Mutating a minibinder against a STAS/SEC14 domain protein

Our target is a STAS/SEC14 domain-containing protein from Flavobacteriaceae, with this sequence: METIVPAETKLLAQRDFGIAKFWFYPNYLVGEFAEGMHVTKENALQPIRFAKQFYGDTPIIYISHRRNSYSMDTIGYKEVVDMFPNFIGFAIVSKNKYRRMIAHLEKMFIKRPIGVFLQLDEAYAWAEEELDKHQKHSSRP

Our starting minibinder is: QNEFDKLYELLRSTNLSKEQLDEVEEVLRIFEEPEEDDGDGDEDIYFIFQHLKKLIELVYEMYKQ

Structure prediction before any mutation:
Amino acid sequence: METIVPAETKLLAQRDFGIAKFWFYPNYLVGEFAEGMHVTKENALQPIRFAKQFYGDTPIIYISHRRNSYSMDTIGYKEVVDMFPNFIGFAIVSKNKYRRMIAHLEKMFIKRPIGVFLQLDEAYAWAEEELDKHQKHSSRP
Amino acid sequence: QNEFDKLYELLRSTNLSKEQLDEVEEVLRIFEEPEEDDGDGDEDIYFIFQHLKKLIELVYEMYKQ
């Protein structure tokens, strides 16, 4: 395992779809795009369908661990976000400052919480906060 | 530079708020004069700039008048 999650969180599944590898946890999904990959709506469909079946209606945070160079059709990115109402927030983790600057601009067309971080442990902490906020809203009368 | 000028013109033709426009143009200016040794990684800033161009095109399509 390349990164330590909070001690009480266990990995439920790991899948490699070619375009990206995914680690499935109870309430967050970590994804890493493959080196040199061009992500489109078409080649993202299989992992999207699997994730929808895996999580059902469970609220989750998607954590994009951006370790590799990749490109993405921006329109496809928005459509993917819109297909997953149970993805209540998105964390972007990159050691590259230019990638983090660009990630902040994605807030202009993604209407869900977006966090941008240098390290995965920051993203995990943020994800727990966002999940807690969501749980409070779901419990309100 | 000609491609940066085109991108600024594209952004300025939109109905972005002043705050949104300032934010995008600030990022674009950083890519115009990047730090050569940022110490943060080996990823080619040219490749990242291509991604920024696609995002700016999406902003234009969403906010054009």

All the structures and outcomes here are computed predictions, and none is a laboratory measurement.

We begin with L55V. Leu55, in the binder's third helix, rests against the target's Thr74, Ile102, Glu106 and Phe109. The mutant ranks higher and becomes the parent sequence. Valine keeps only Ile102 and Phe109, and the binder's His51 loses its hydrogen bond to the target's Arg99. Lost contacts hardly explain a gain, though a compact hydrophobic side chain may fit more comfortably here.

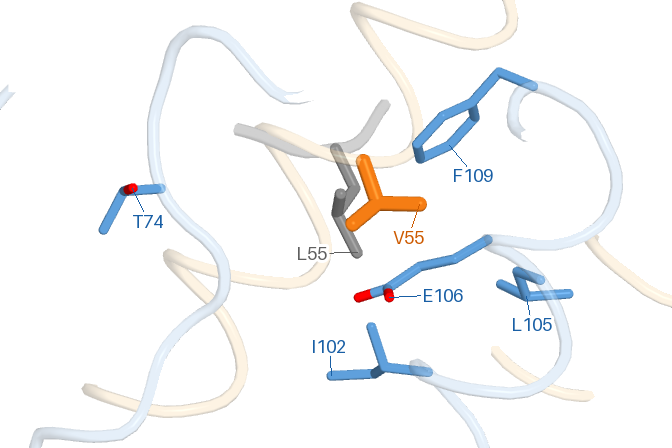
L55V beside the target's Thr74, Ile102, Glu106 and Phe109, with the old side chain gray, the new one orange and target residues blue. These views use one predicted model apiece and draw its polar contacts as dashes; some don't hold up in repeat predictions, and the text doesn't count them.

Next comes D44T, in the loop leading into the third helix, where Asp44 has no lasting contact with the target. The predicted effect is strongly negative. Threonine finds no partner either, while the binder's Glu23 and Val24 come away from the target's Leu105. The contacts leave the cause unclear.

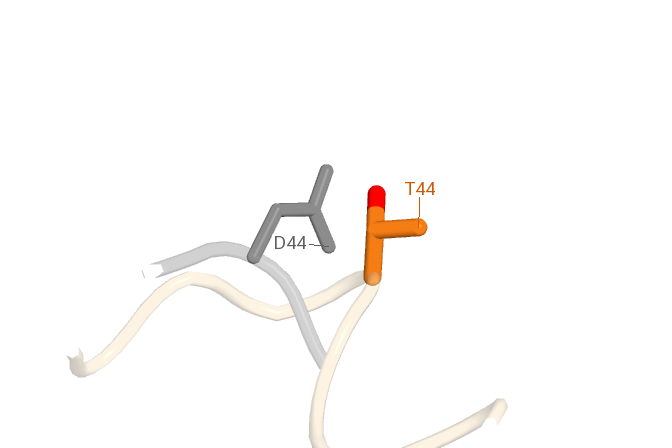
D44T, with no target residue near enough to draw.

Now take H51F. His51, in the third helix, only grazes the target's Tyr77, Ile102 and Glu106. This mutant ranks lower. The phenylalanine makes no stable contact, and the binder settles differently. Its second helix gives up contacts with the target's Leu105 and Tyr98, while its Gln20 hydrogen-bonds to the target's Met108 backbone and its Glu23 reaches the target's His104 and Lys107. Perhaps the ring cannot be accommodated in these surroundings.

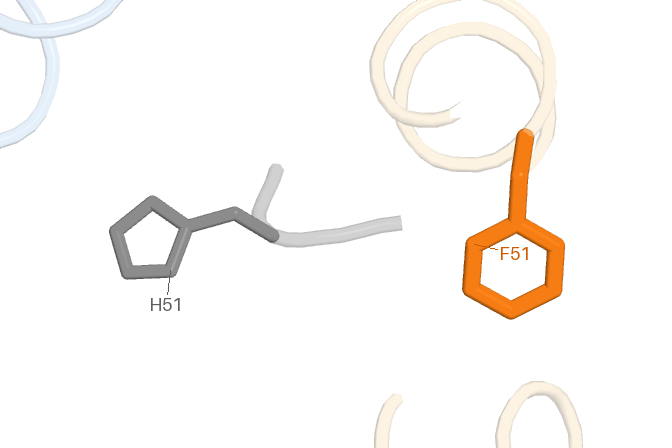
H51F, with the old binder overlaid on the new pose and no target residue in range.

H51F/V59I/Y63H combines that mutation with two farther along the helix. Val59 touches the target's Met108 and Phe109, and Tyr63 lies against Met108 and hydrogen-bonds to its backbone. The combination is predicted to destabilize the complex greatly. None of the new residues holds the target, and the binder moves much as before. Since this is worse than H51F alone, the changes at 59 and 63 probably add a cost.

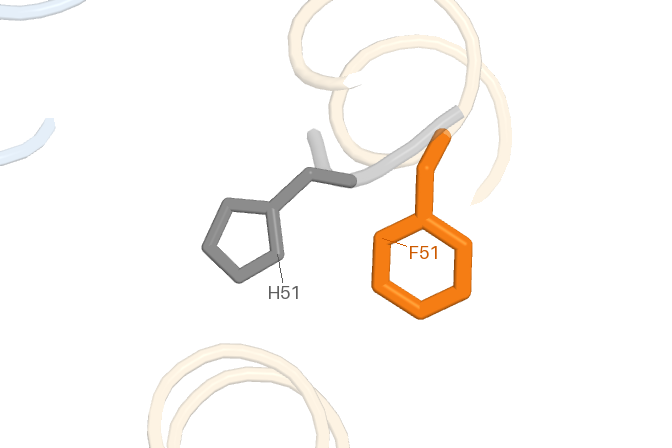
H51F in the triple mutant, with the old binder overlaid on the new pose and no target residue nearby.

In E43P/H51A/M62I, the loop residue Glu43 starts with a salt bridge to the target's Arg99 and a hydrogen bond to Asn96. His51 has its glancing contacts, and Met62, in the third helix, touches the target's Phe109. The mutant ranks far lower. All three positions disengage, and we see the same displacement. Proline cannot pair with arginine, which is one plausible cause, but we cannot separate the mutations.

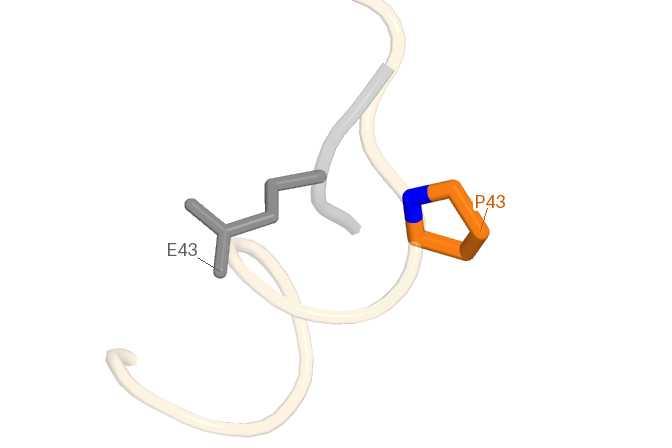
E43P, with the old binder superposed on the new pose and no target residue close enough to show.

I48V/L52I/L58A changes the hydrophobic face of the third helix. On the target, Ile48 meets Tyr98 and Arg99, Leu52 meets Ile102, and Leu58 meets Tyr77 and Phe109. The predicted effect is sharply negative. The binder can no longer be placed reliably, so we have no new contacts to read. Shortening two side chains and reshaping another may remove too much of the complementary surface.

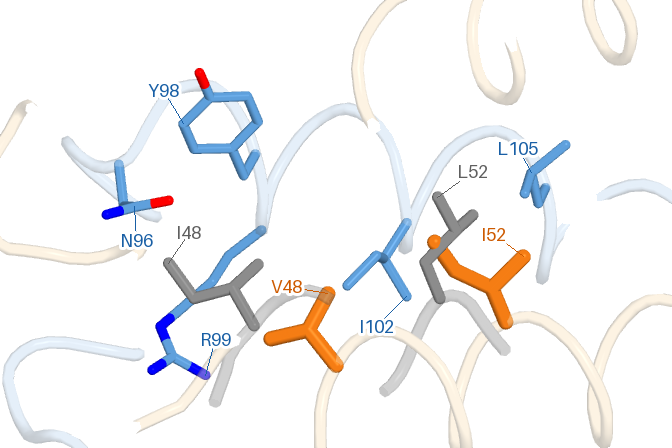
I48V and L52I near the target's Tyr98, Arg99, Ile102 and Leu105.

Q20M/I45V/L52V spans two helices. Gln20, in the second, touches the target's Met108, while Ile45 and Leu52, in the third, touch its Tyr98 and Ile102. This mutant ranks well below the parent sequence. Again the binder's position is uncertain. The valines may leave gaps in the packing, although Q20M could also contribute.

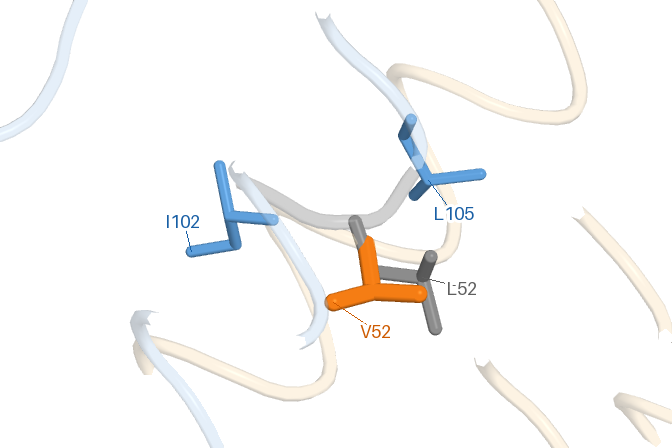
L52V beside the target's Ile102 and Leu105.

Consider E35S/L52F/Y63L. The binder's Glu35, in the loop after the second helix, forms a salt bridge with the target's Lys97 and a backbone hydrogen bond to Tyr98. Leu52 sits against the target's Ile102, and Tyr63 against its Met108. Together, the mutations are predicted to destabilize the complex substantially. Serine keeps the backbone bond but loses the salt bridge, and Leu63 lets go of the target. Phe52 reaches both Ile102 and Leu105, which apparently does not make up for those losses.

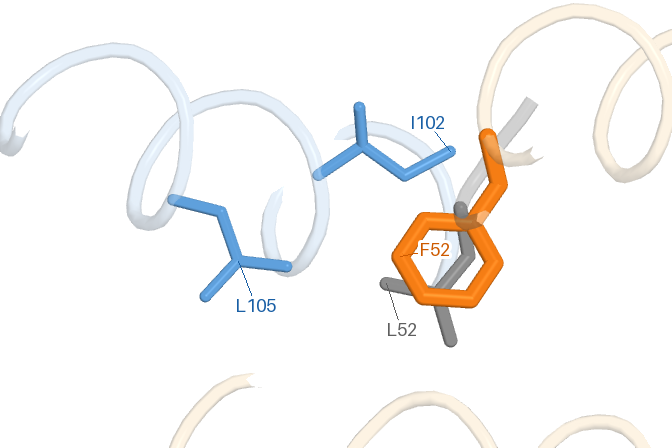
L52F with the target's Ile102 and Leu105.

Q50N shortens a polar side chain in the third helix that has no regular partner on the target. The ranking is essentially unchanged, and we keep the parent sequence. Asparagine also stays out of the interface, which probably explains the neutral result.

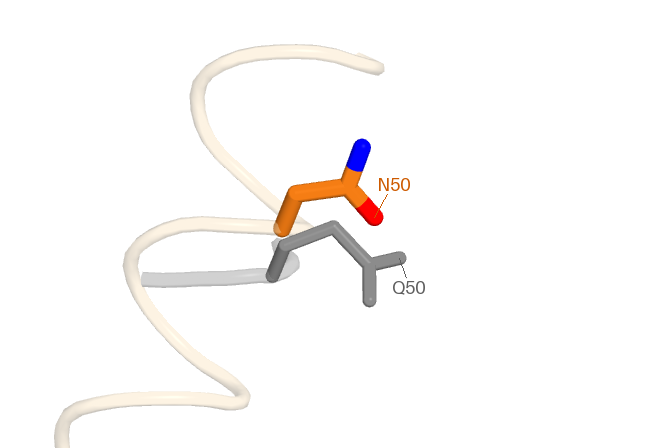
Q50N, with no target residue within drawing distance.

With F31L we turn to the second helix, where Phe31 nestles against the target's Tyr98 and Ile102. The mutant ranks much lower. The binder slips as it did with H51F, leaving Leu31 against the target's Met101, with a backbone hydrogen bond to Lys97. Leucine is still hydrophobic, so the broad, flat shape of the ring is probably what matters here.

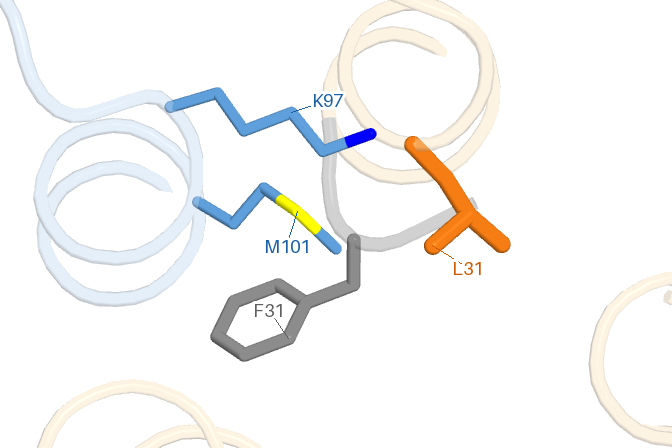
F31L near the target's Lys97 and Met101, with the old binder overlaid on the new pose.

Then we have E9S/H51F/K54G. Glu9, in the first helix, does not engage the target. His51 skims the target's Tyr77, Ile102 and Glu106, and Lys54, a turn along the helix, just brushes its Met72. The predicted effect is strongly positive, and this becomes the parent sequence.

Phe51 now sits in a pocket lined by the target's Arg66, Tyr70, Ser71, Met72, Tyr77, Ile102 and Glu106. The backbone of Gly54 hydrogen-bonds to the target's Thr74, while Ser9 remains uninvolved. The binder's Leu16, Gln20 and Val24 also gain the target's Phe109. Recall that H51F alone ranked lower. A reasonable inference is that removing the lysine side chain lets the helix approach closely enough to bury the ring, although neither K54G nor E9S is tested alone.

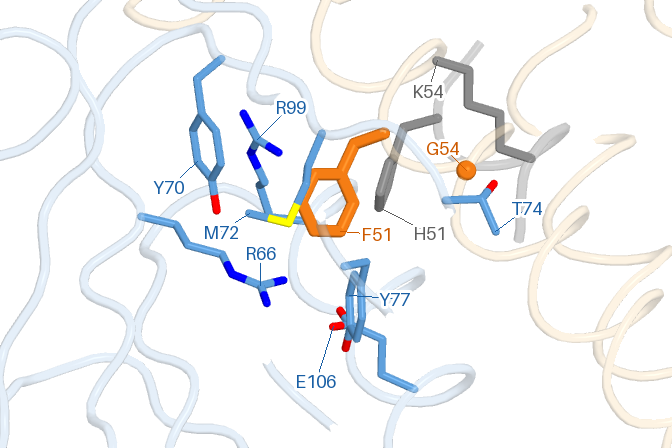
H51F and K54G among the target's Arg66, Tyr70, Met72, Thr74, Tyr77 and Glu106.

On this new background we try D40N, where the loop residue Asp40 touches the target's Asn96. The mutant ranks lower. Asparagine keeps that contact, so the contacts offer no explanation. The lost negative charge may matter near the target's Lys97 and Arg99.

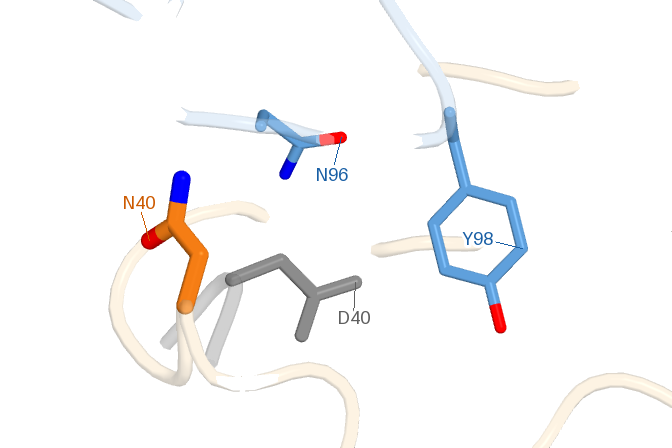
D40N beside the target's Asn96 and Tyr98.

E35M/D38H/E43P replaces three acidic residues in that loop. Glu35 pairs with the target's Lys97 and bonds through its backbone to Tyr98, and Asp38 lightly touches Lys97. Glu43 pairs with the target's Arg99 while lying against Arg67, Asn68 and Asn96. We get a large negative predicted effect. Met35 and His38 settle against Tyr98, Pro43 makes no contact, and both salt bridges disappear. The binder's Leu16, Gln20 and Val24 also leave the target's Phe109. Extra packing seems a poor exchange for complementary charge on this basic patch.

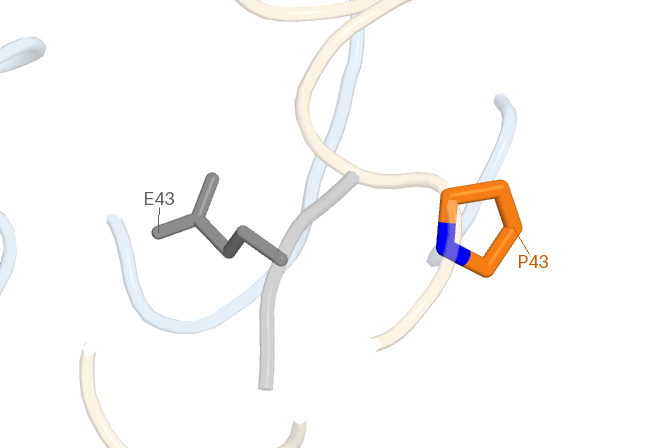
E43P, with the old binder laid over the new pose and no target residue near enough to appear.

E43N changes only the glutamate that pairs with the target's Arg99. It is predicted to destabilize the complex severely. Asparagine still hydrogen-bonds to Arg99, but the salt bridge and the neighboring contacts go. Farther away, the binder's Glu57 loses the target's Thr74, and its Leu58 loses the target's Tyr77. This single mutation suggests that glutamate's charge, its reach, or both are important.

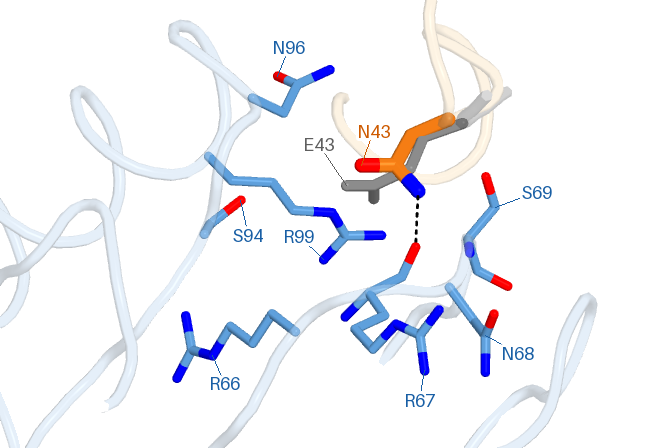
E43N among the target's Arg67, Asn68, Asn96 and Arg99.

In L16A/E23Q/L58P, Leu16, in the loop before the second helix, starts out against the target's Phe109. Glu23 touches the target's Met108, and Leu58 its Thr74, Tyr77 and Lys78. The mutant falls far lower in the ranking. No dependable arrangement of the complex emerges. Proline tends to break a helix, making L58P a natural suspect, but the other mutations may share the blame.

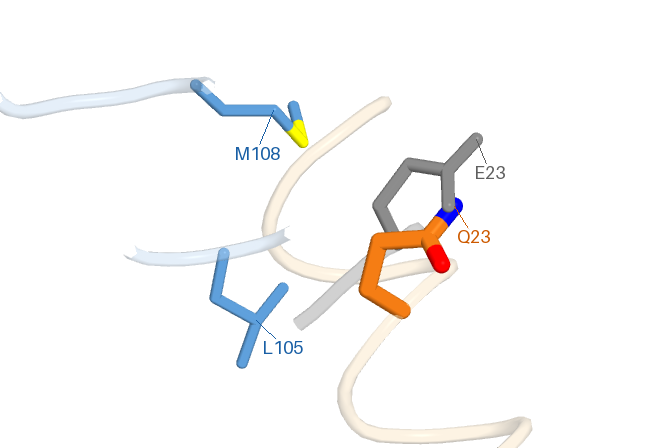
E23Q near the target's Leu105 and Met108, with the mutant placed on the earlier design's pose.

P34D/D40F/I45M takes us back to the long loop and the start of the third helix. Pro34 and Ile45 both touch the target's Tyr98, and Asp40 touches its Asn96. The predicted effect is negative. Asp34 hydrogen-bonds to Tyr98 and Met45 stays against it, but Phe40 finds no partner. The binder's Glu35 loses its salt bridge and backbone bond, and its Asp44 gains a hydrogen bond to the target's Ser69 while approaching the like charge of the target's own Glu35. The loop appears to rearrange at a net cost.

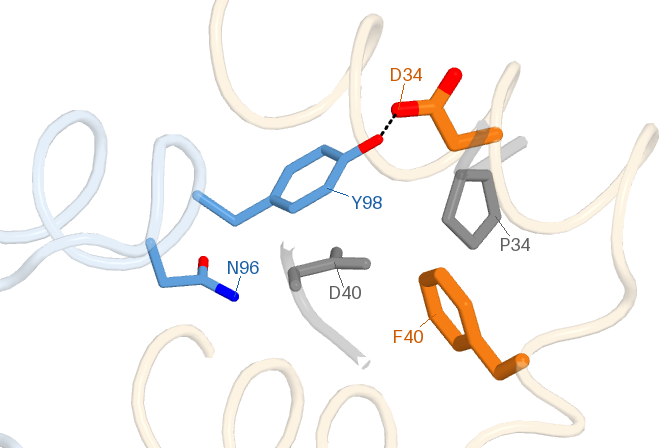
P34D and D40F near the target's Asn96 and Tyr98.

Now Q20N/I30P/L58A. On the target, Gln20 touches Met108 and Phe109, Ile30 touches Tyr98 and Met101, and Leu58 touches Thr74, Tyr77 and Lys78. This mutant ranks much lower. Asn20 keeps only Met108, and Pro30 scarcely reaches its old partners. Ala58 keeps Thr74 but trades Tyr77 and Lys78 for Phe109. Smaller side chains and a proline in the second helix probably loosen the fit together.

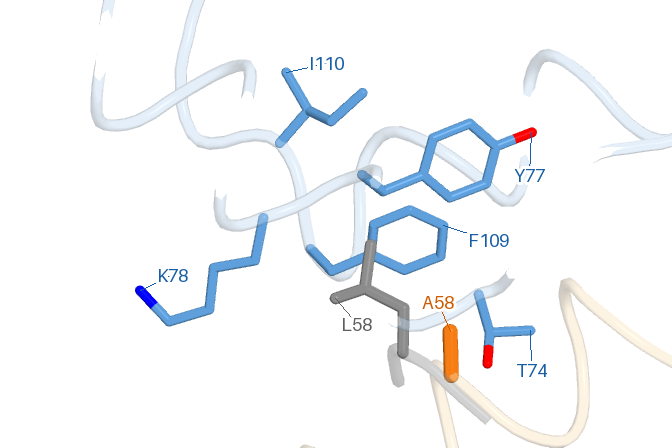
L58A with the target's Thr74, Tyr77, Lys78 and Phe109.

The best design therefore carries E9S/H51F/K54G/L55V. It ranks far higher than the start, and its interface is predicted with confidence. Here is its sequence: QNEFDKLYSLLRSTNLSKEQLDEVEEVLRIFEEPEEDDGDGDEDIYFIFQFLKGVIELVYEMYKQ

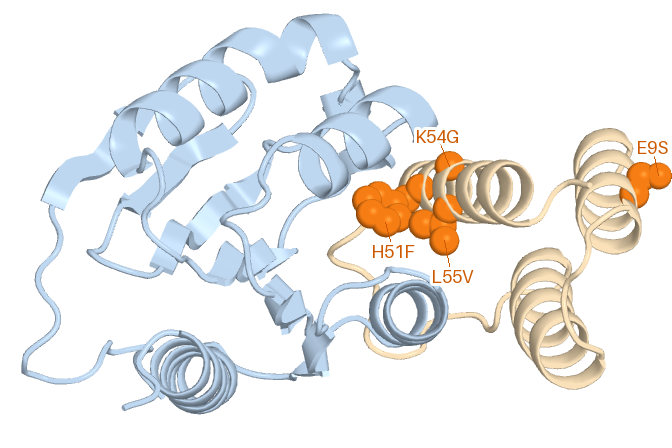
The final complex, with the target pale blue, the binder pale orange and the mutated side chains as orange spheres.

So what does this target want? The predictions favor hydrophobic coverage of its helical surface from Tyr98 to Phe109. The binder supplies this with Leu16, Val24, Val27, Ile30 and Phe31 on one side, and Ile45, Ile48, Leu52, Val55, Val59 and Tyr63 on the other, while Leu58 covers the target's Thr74 and Tyr77. Single mutations support an aromatic ring at binder position 31 and valine over leucine at 55. Phenylalanine at 51 is favored for the pocket around the target's Tyr70, Met72 and Tyr77, but only in the company of Gly54 and Ser9, with glycine the likelier helper.

The predictions also favor an acidic binder loop facing the target's Lys97 and Arg99. The evidence is clearest for Glu43, with support for Asp40 and Asp44 and, from combined mutations only, Glu35. They argue against neutralizing that loop, putting proline into the contacting helices, or trimming several hydrophobic contacts at once.